The target is a DUF2922 domain-containing protein from Bacillaceae.

Target sequence: MKTLELIFLNEMGRQAKLVVDEPREDVTEAEITSAMDAIIASGVFTTNGGNYVTKHSAKVIERTETVFEMAE

Starting nanobody, numbered sequentially like the target: QVQLVESGGGLVQAGGSLRLSCAASGSNSFLVIMGWYRQAPGKERELVAAILSERHKQYADSVKGRFTISRDNAKNTVYLQMNSLKPEDTAVYYCNFNVVYRVDDDVRPPDYWGKGTPVTVSS

Folding the sequences together gives this model.
């Protein structure tokens, strides 16, 4: 399962994260950059520290788990 | 190009429920902010709810706890479940898809708007 984390700075200069589950496998850096700019411009999402102002970073995270079942 | 098809509006008594849906057709799959806006006569259009993902939703204060936005990515469809409806919820409800990235060099995302679906809540 993959997630895309878009990390912004808000109006107070604090990091704020938007998480998108199961991003398209073919998403590109250019698309991510443009998406982050559009999210800032939209102004629809807000945090306790204000709206998103600045792009900080983005990551695609793939989590894999191996479970070892323990009796007890 | 993207065409938005809204459904689910109508007349309902106060305390009742409606479920609005909006399906996009003829569009590519992109990262999209989907939302519902409403406009009552003589008022400005206002945001009701927006969704980027199930973890990132925004609601107008006036509807929190009563309305739920959701999306079906496979169908490119956004839903608004409206419960405990009040006469002040009477408005034309508009679906909005804001495509937040494009393949070309246009840095402004296109907004797509539905025609609107009227909702009337009688007392």
């Amino acid at each position: 399962m993959k997630t895309l984390e878009l990390i912004f700075l808000n109006e107070m200069g604090r990091q704020a994260k938007l998480v998108v589950d199961e991003p398209r496998e073919d998403v590109t850096e250019a698309e991510i950059t443009s998406a982050m700019d559009a999210i800032i411009a939209s102004g629809v999402f807000t945090t306790n520290g204000g709206n998103y102002v600045t792009k900080h970073s983005a990551k695609v995270i793939e989590r894999t788990e191996t479970v070892f079942e323990m009796a007890e | 190009q993207v065409q938005l098809v809204e459904s689910g509006g109508g007349l309902v008594q106060a305390g009742g429920s409606l479920r609005l849906s909006c399906a996009a057709s003829g569009s590519n799959s992109f990262l999209v902010i989907m939302g519902w806006y409403r406009q009552a006569p003589g008022k400005e259009r206002e945001l009701v709810a927006a969704i980027l993902s199930e973890r990132h939703k925004q609601y107008a204060d006036s509807v929190k706890g009563r309305f739920t936005i959701s999306r079906d990515n496979a169908k490119n469809t956004v839903y608004l479940q409206m419960n405990s409806l009040k006469p002040e919820d009477t408005a034309v409800y508009y679906c909005n898809f804001n495509v937040v990235y494009r393949v070309d060099d246009d840095v402004r995302p296109p907004d797509y708007w539905g025609k609107g679906t009227p909702v009337t809540v009688s007392s």

Every structure and binding effect described here, however plausible, is a computed prediction and has not been measured.

Trial 1 makes the mutation Leu31Trp in the nanobody's CDR1, and predicted binding is essentially unchanged. The model cannot place the starting design on the target with any confidence, and the same holds for the variant, so we have no contacts to compare. Tryptophan offers a much larger hydrophobic surface than leucine, but that alone does not settle the complex. The starting design remains the reference, the best design so far, on which the next mutation is made.

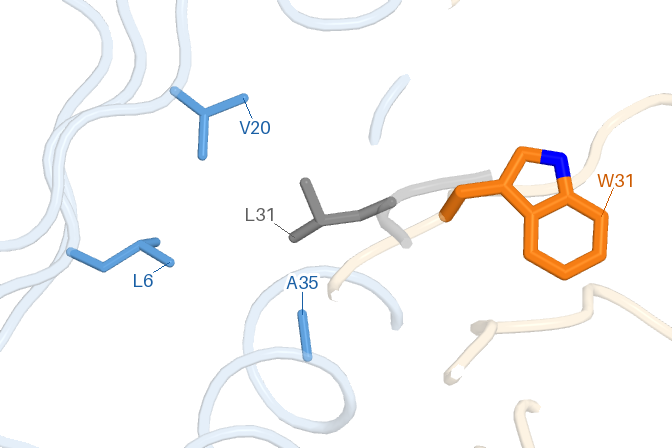
Leu31Trp beside target Leu6, Val20 and Ala35, with the old side chain in gray, the new one in orange and target residues in blue. In every panel, a dashed line is a polar contact in that particular model; the discussion ignores those that don't recur across predictions.

Trial 2 combines Ile33Thr/Arg55Met, and the result is a predicted loss. The first mutation puts a polar hydroxyl in a hydrophobic CDR1 position, and the second removes a positive charge from CDR2. Neither design has a reliable binding mode, so contacts cannot explain the loss, and we cannot say which mutation is responsible. We keep the starting design.

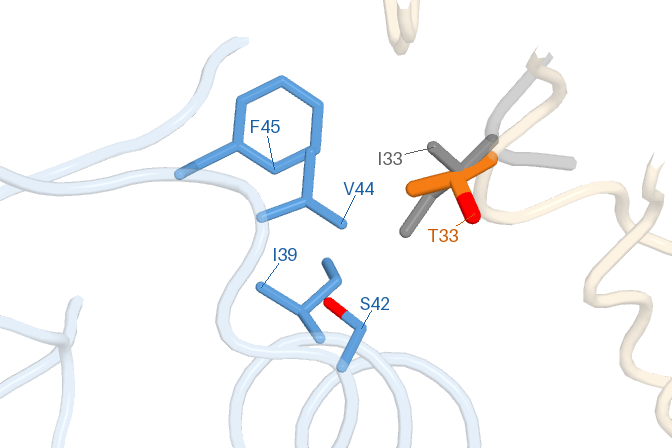
Ile33Thr with target Ile39, Ser42, Val44 and Phe45.

In trial 3 we have His56Ser, in CDR2, and predicted affinity is far higher. With histidine there was no well-defined complex. With serine one appears, in which the new residue rests against target Leu18 and forms a hydrogen bond to the backbone of target Val19, both in a strand.

A backbone group has little freedom to move toward its partner, so the partner has to approach closely and at a suitable angle. A small hydroxyl-bearing side chain can plausibly do that where a histidine ring would be too bulky. His56Ser is carried forward, and this design becomes the reference.

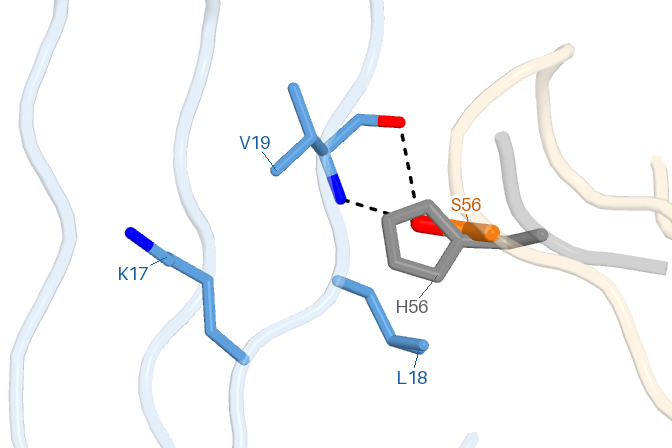
His56Ser with target Lys17, Leu18 and Val19.

Trial 4, Gln58Leu, is predicted to be severely damaging. In the reference, this CDR2 glutamine lies against target Phe45 and hydrogen-bonds to target Thr46, through both its backbone and its side chain. With leucine, the model no longer finds a convincing arrangement of the two proteins. Leucine could in principle cover a phenylalanine ring, but its side chain can neither donate nor accept a hydrogen bond. The likely lesson is that this target loop needs a polar partner as well as a surface to lean on. Gln58 stays.

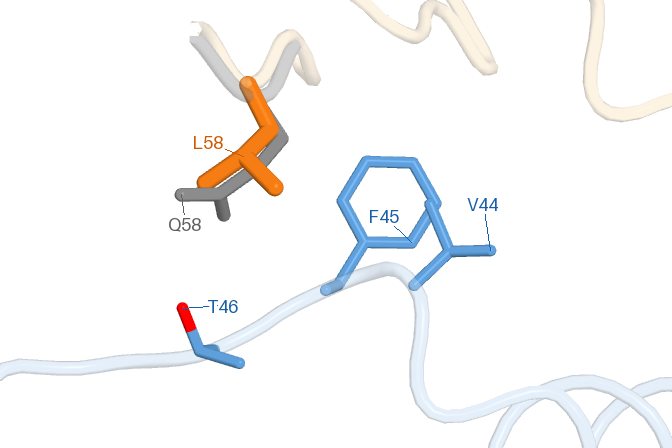
Gln58Leu with target Val44, Phe45 and Thr46.

Trial 5 introduces Ser56Pro and gives a large predicted loss. Serine's contact with target Leu18 and its hydrogen bond to target Val19 give way to a complex that the model cannot define. Proline is fairly small, but it has no hydroxyl and no backbone NH, and its ring restricts the shape of the loop. Any of these could spoil a close approach to the target strand, so small size alone does not seem to be enough. We retain the serine.

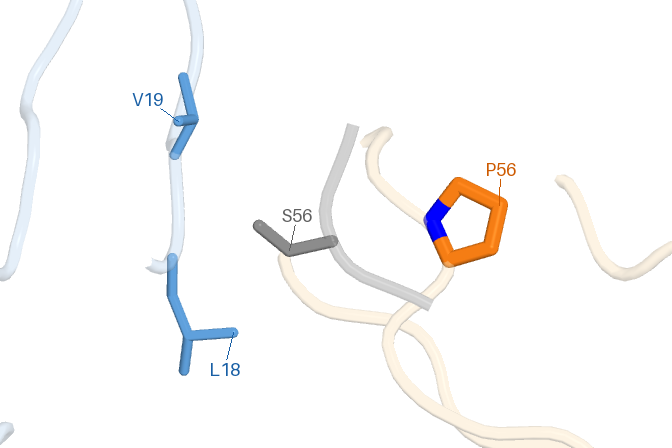
Ser56Pro, superimposed on the reference pose, with target Leu18 and Val19.

With Ile33Thr/Ser56Asp, in trial 6, the nanobody is much less likely to bind, by the model. In the reference, Ile33 sits against target Phe45 while Ser56 holds the target strand, and the variant has no dependable placement at all. Threonine would make the contact with the aromatic ring more polar. Aspartate would bring a charge next to target Leu18, and it cannot normally donate a hydrogen bond as serine does. Both are reasonable suspects, but this trial does not separate them, and neither is kept.

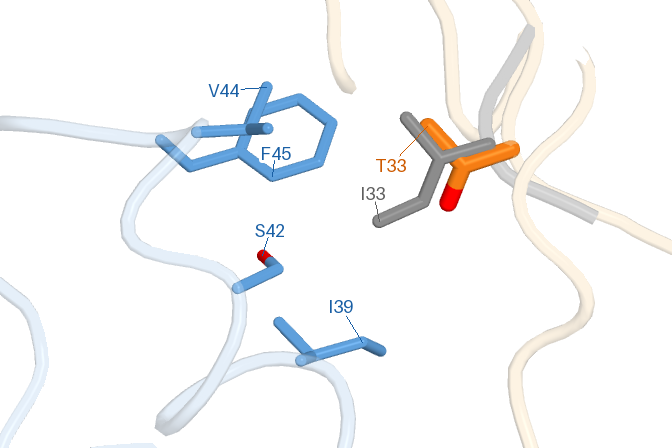
Ile33Thr, overlaid on the reference pose, with target Ile39, Ser42, Val44 and Phe45.

Trial 7 is Ser56Thr, and predicted binding is reduced. Threonine preserves the contact with target Leu18 and the hydrogen bond to the Val19 backbone, and it also reaches target Phe45. Over in CDR1, however, the nanobody's Phe30 leaves target Pro23 and touches target Ala35. One reading is that the extra methyl group nudges the whole nanobody into a less favorable position. Notice that a residue can gain a contact while the design as a whole does worse. Ser56 remains in the reference.

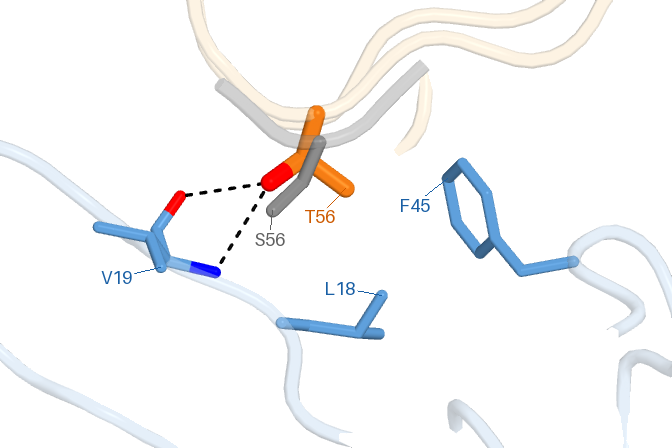
Ser56Thr with target Leu18, Val19 and Phe45.

For trial 8 the mutation is Lys57Arg, which is predicted to be tolerated, with no clear change either way. This CDR2 residue only grazes target Phe45, whether it is lysine or arginine. The nanobody's Phe30 loses its contact with target Arg24, at no evident cost. Exchanging one long, positive side chain for another at the edge of the interface apparently matters little, and the reference is unchanged.

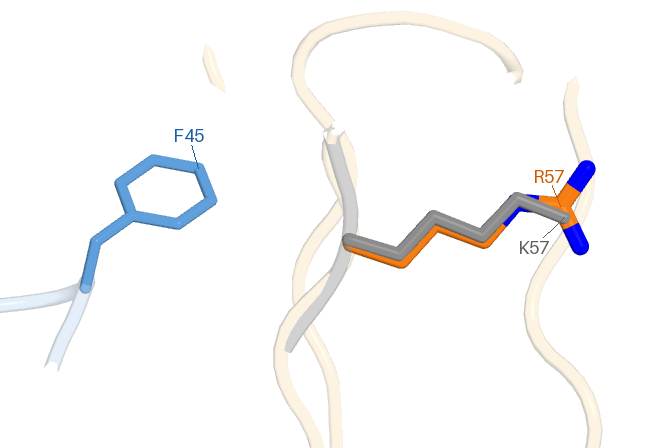
Lys57Arg with target Phe45.

Trial 9 tests Leu31Arg, and predicted affinity is much lower. In the reference, the nanobody's Leu31 fits against target Val20, from a strand, and target Ala35, from a helix. With arginine the model loses its confidence in the complex. These are nonpolar neighbors, and a charged group pushed between them would probably give up its water with little in return. Tryptophan made no difference here earlier, but it was tried in a design that had no settled binding mode to lose. We keep Leu31.

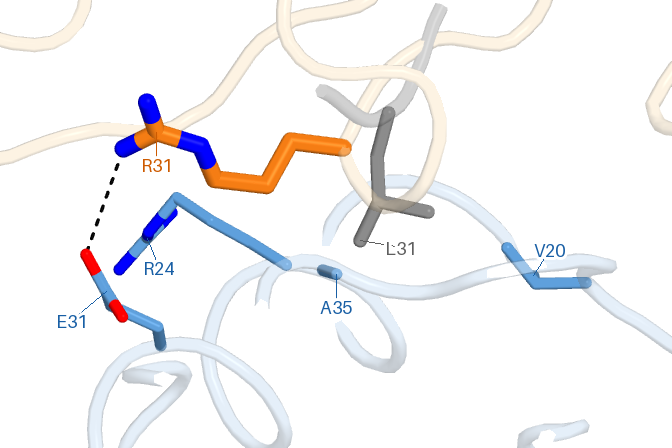
Leu31Arg with target Val20, Arg24, Glu31 and Ala35.

Trial 10 takes us to CDR3 with Tyr101Arg, and predicted binding stays about the same. The tyrosine lies against target Glu31 and hydrogen-bonds to it. The arginine instead uses its backbone to make a hydrogen bond with target Ser34, on the same helix. You might expect a salt bridge with the glutamate, but none appears in the model. One interaction seems to substitute for another, which suggests that the tyrosine side chain is not essential. The mutation is not carried forward.

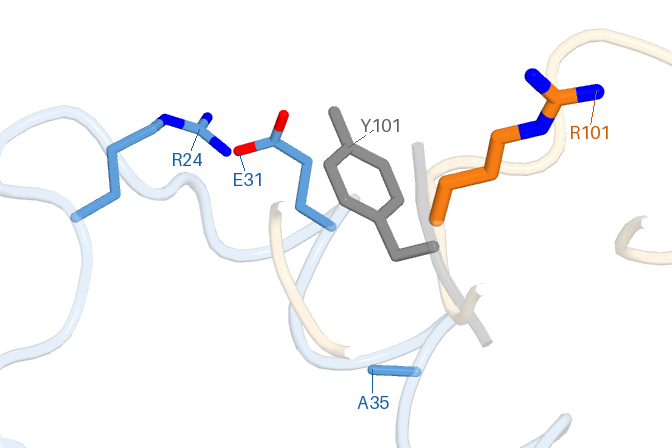
Tyr101Arg with target Arg24, Glu31 and Ala35.

In trial 11, Asn98Leu brings a predicted gain. Both asparagine and leucine merely brush target Ser42, so the direct contact does not explain it. What changes is further along CDR3, where the backbone of the nanobody's Arg102 now hydrogen-bonds to target Ser34. Leucine at the base of the loop may alter how CDR3 is presented to the helix, although that is an inference. The new reference carries His56Ser/Asn98Leu.

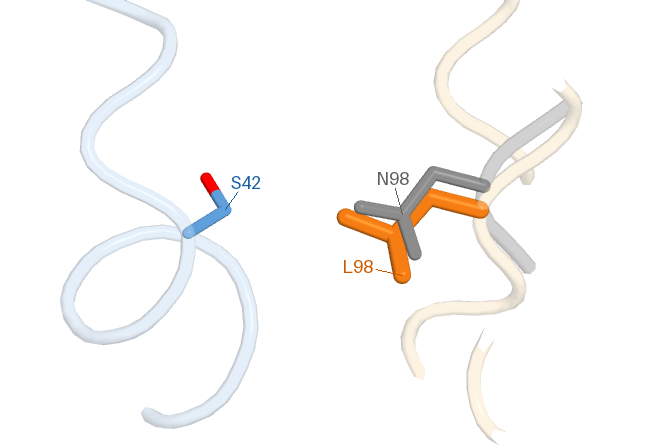
Asn98Leu with target Ser42.

Trial 12, Ser29Ala, is predicted to be neutral. Neither residue makes a lasting contact with the target from this CDR1 position, so the hydroxyl has no interface role to lose. The hydrogen bond from the nanobody's Arg102 to target Ser34 does disappear, with no clear penalty. That should make us cautious about crediting this bond alone for the previous gain. The reference stays as it is.

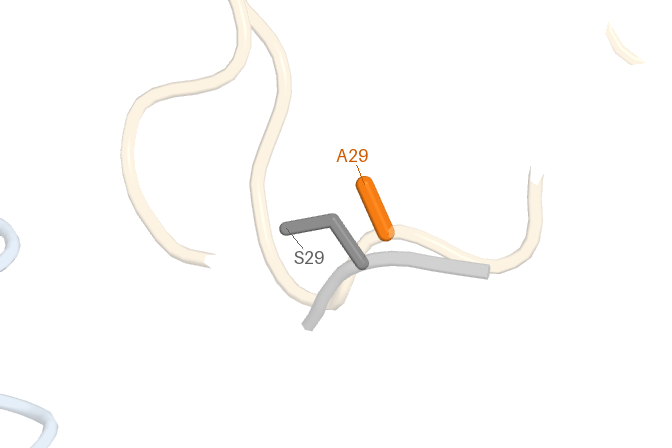
Ser29Ala, with no target residue near enough to be shown.

Trial 13 pairs Asn28Asp/Gln58Glu, and the design is less likely to bind, by the model. Position 28, in CDR1, has no persistent contact before or after. At position 58, glutamate still lies against target Phe45 and hydrogen-bonds to target Thr46, but the bond to the Thr46 backbone is gone. The nanobody's Phe30 also comes away from target Pro23 and Arg24.

Glutamine's amide can donate a hydrogen bond to a backbone carbonyl, and a charged glutamate cannot. That would fit both this result and the one with leucine, but the aspartate close to Phe30 may contribute too. We keep neither mutation.

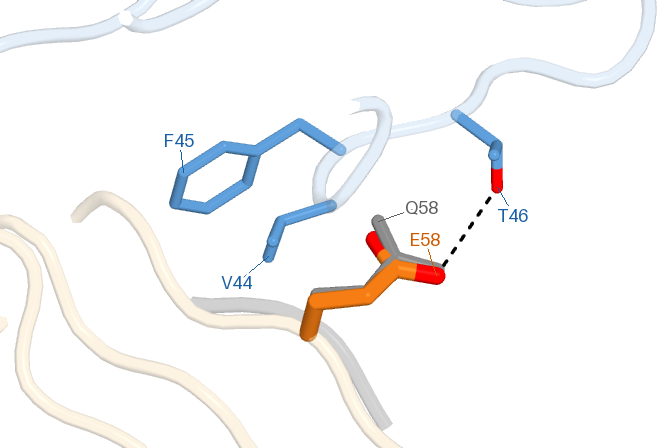
Gln58Glu with target Val44, Phe45 and Thr46.

With Ser56Ala/Arg102Glu, in trial 14, predicted affinity is lower. Alanine still touches target Leu18 but lacks the hydrogen bond to target Val19, as we would expect if serine's hydroxyl makes it. In CDR3, the backbone bond to target Ser34 is lost, and the new glutamate lies against target Glu31, bringing like charges together. The nanobody's Leu31 and Ser53 pick up contacts with target Ala35 and Val20, respectively, but these evidently do not compensate. Either mutation could account for the loss, and both are dropped.

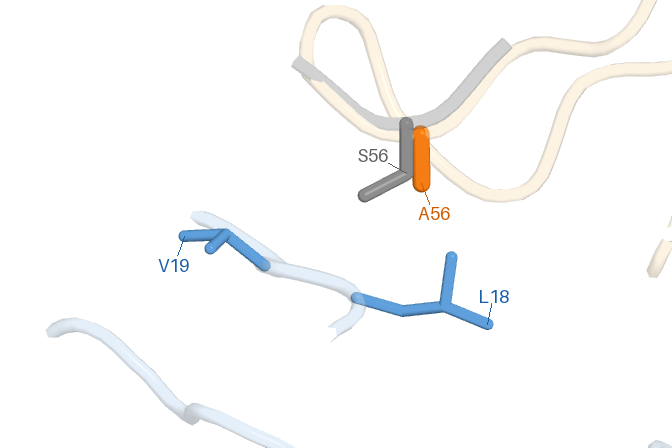
Ser56Ala with target Leu18 and Val19.

Trial 15 makes Ile33Val/Tyr101Gly, and predicted binding is improved. Valine maintains isoleucine's hydrophobic contact with target Phe45. In the current reference, Tyr101 only skims target Ser34 and Ala35, and glycine has similarly faint contact with those residues and with target Glu31.

The larger changes are elsewhere. In CDR3, Val103 now meets target Ala30 and Pro109 meets target Ala38, while the nanobody's Leu52 and Val100 give up their contacts with target Phe45 and Ile39, respectively. Smaller side chains and a more flexible loop may let CDR3 settle along the helix, though we cannot assign the gain to either mutation. Both join the reference.

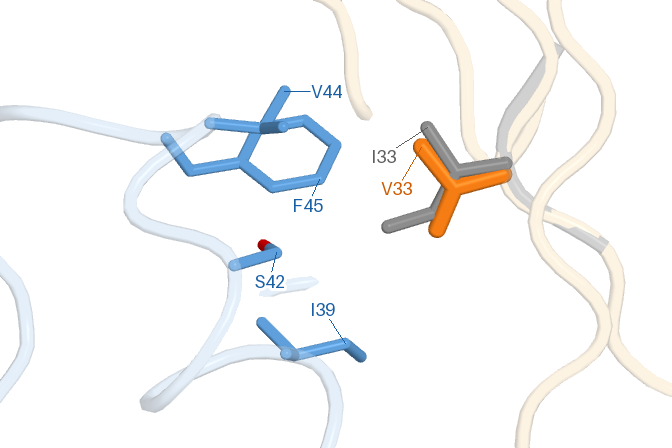
Ile33Val with target Ile39, Ser42, Val44 and Phe45.

Trial 16 is Phe30Ala, and it is predicted to be damaging. This CDR1 phenylalanine covers Pro23 and Arg24 in a target loop, whereas alanine reaches only Arg24. The nanobody's Leu31 gains contacts with target Ile32 and Ala35, and its Val33 with target Ile39. In CDR3, however, Val100 loses target Ala35 and Ala38, and Arg102 loses its bond to target Ser34. The ring may therefore help to position the nanobody as well as providing contact surface. Phe30 is retained.

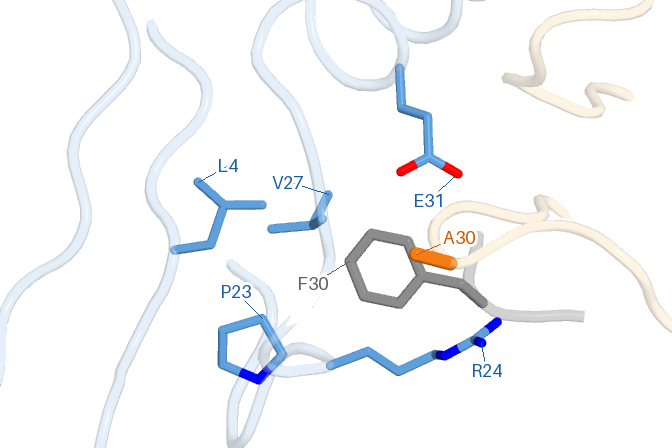
Phe30Ala with target Leu4, Pro23, Arg24, Val27 and Glu31.

The best design overall is thus the one from trial 15, carrying Ile33Val/His56Ser/Asn98Leu/Tyr101Gly. Its predicted binding is far better than that of the starting nanobody, and the model is confident about its interface.

Final sequence: QVQLVESGGGLVQAGGSLRLSCAASGSNSFLVVMGWYRQAPGKERELVAAILSERSKQYADSVKGRFTISRDNAKNTVYLQMNSLKPEDTAVYYCNFLVVGRVDDDVRPPDYWGKGTPVTVSS

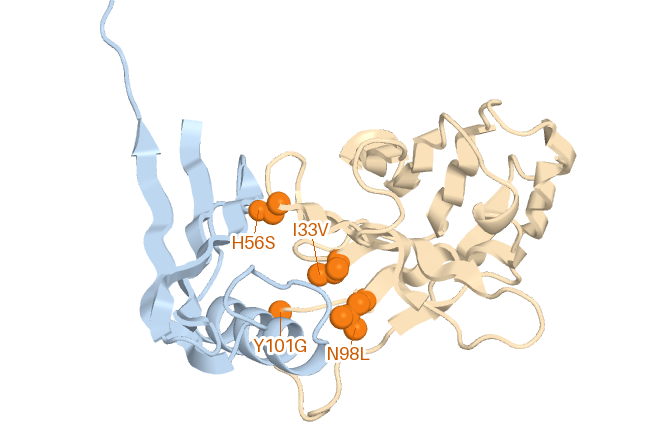
The final complex, with the target in pale blue, the nanobody in pale orange and the side chains that differ from the start as orange spheres.

So what does this target want from a binder? Along its strand, the predictions favor a closely fitting CDR2, with serine preferred at position 56 for the bond to the Val19 backbone. In the final model, the nanobody's Ser53 also bonds to that backbone, Leu52 covers target Leu18 and Val20, and Arg55 forms a salt bridge with target Asp21, although none of these residues is tested alone. At position 58, the predictions favor glutamine, which serves both target Phe45 and Thr46.

In CDR1 they favor hydrophobic side chains: a ring at position 30 for target Pro23 and Arg24, leucine at 31 for target Val20, and valine or isoleucine at 33 for target Phe45. Along the target helix, they favor a CDR3 that lays Val100, Val103 and Pro109 against the alanine-rich face, with leucine at 98 and, as part of a pair with Val33, glycine at 101.

The predictions argue against histidine, proline or even threonine at nanobody position 56, arginine at 31, loss of the amide at 58 and loss of the ring at 30. More tentatively, since the evidence comes from paired mutations, they also discourage threonine at 33, aspartate or alanine at 56, and a negative charge next to the target's Glu31.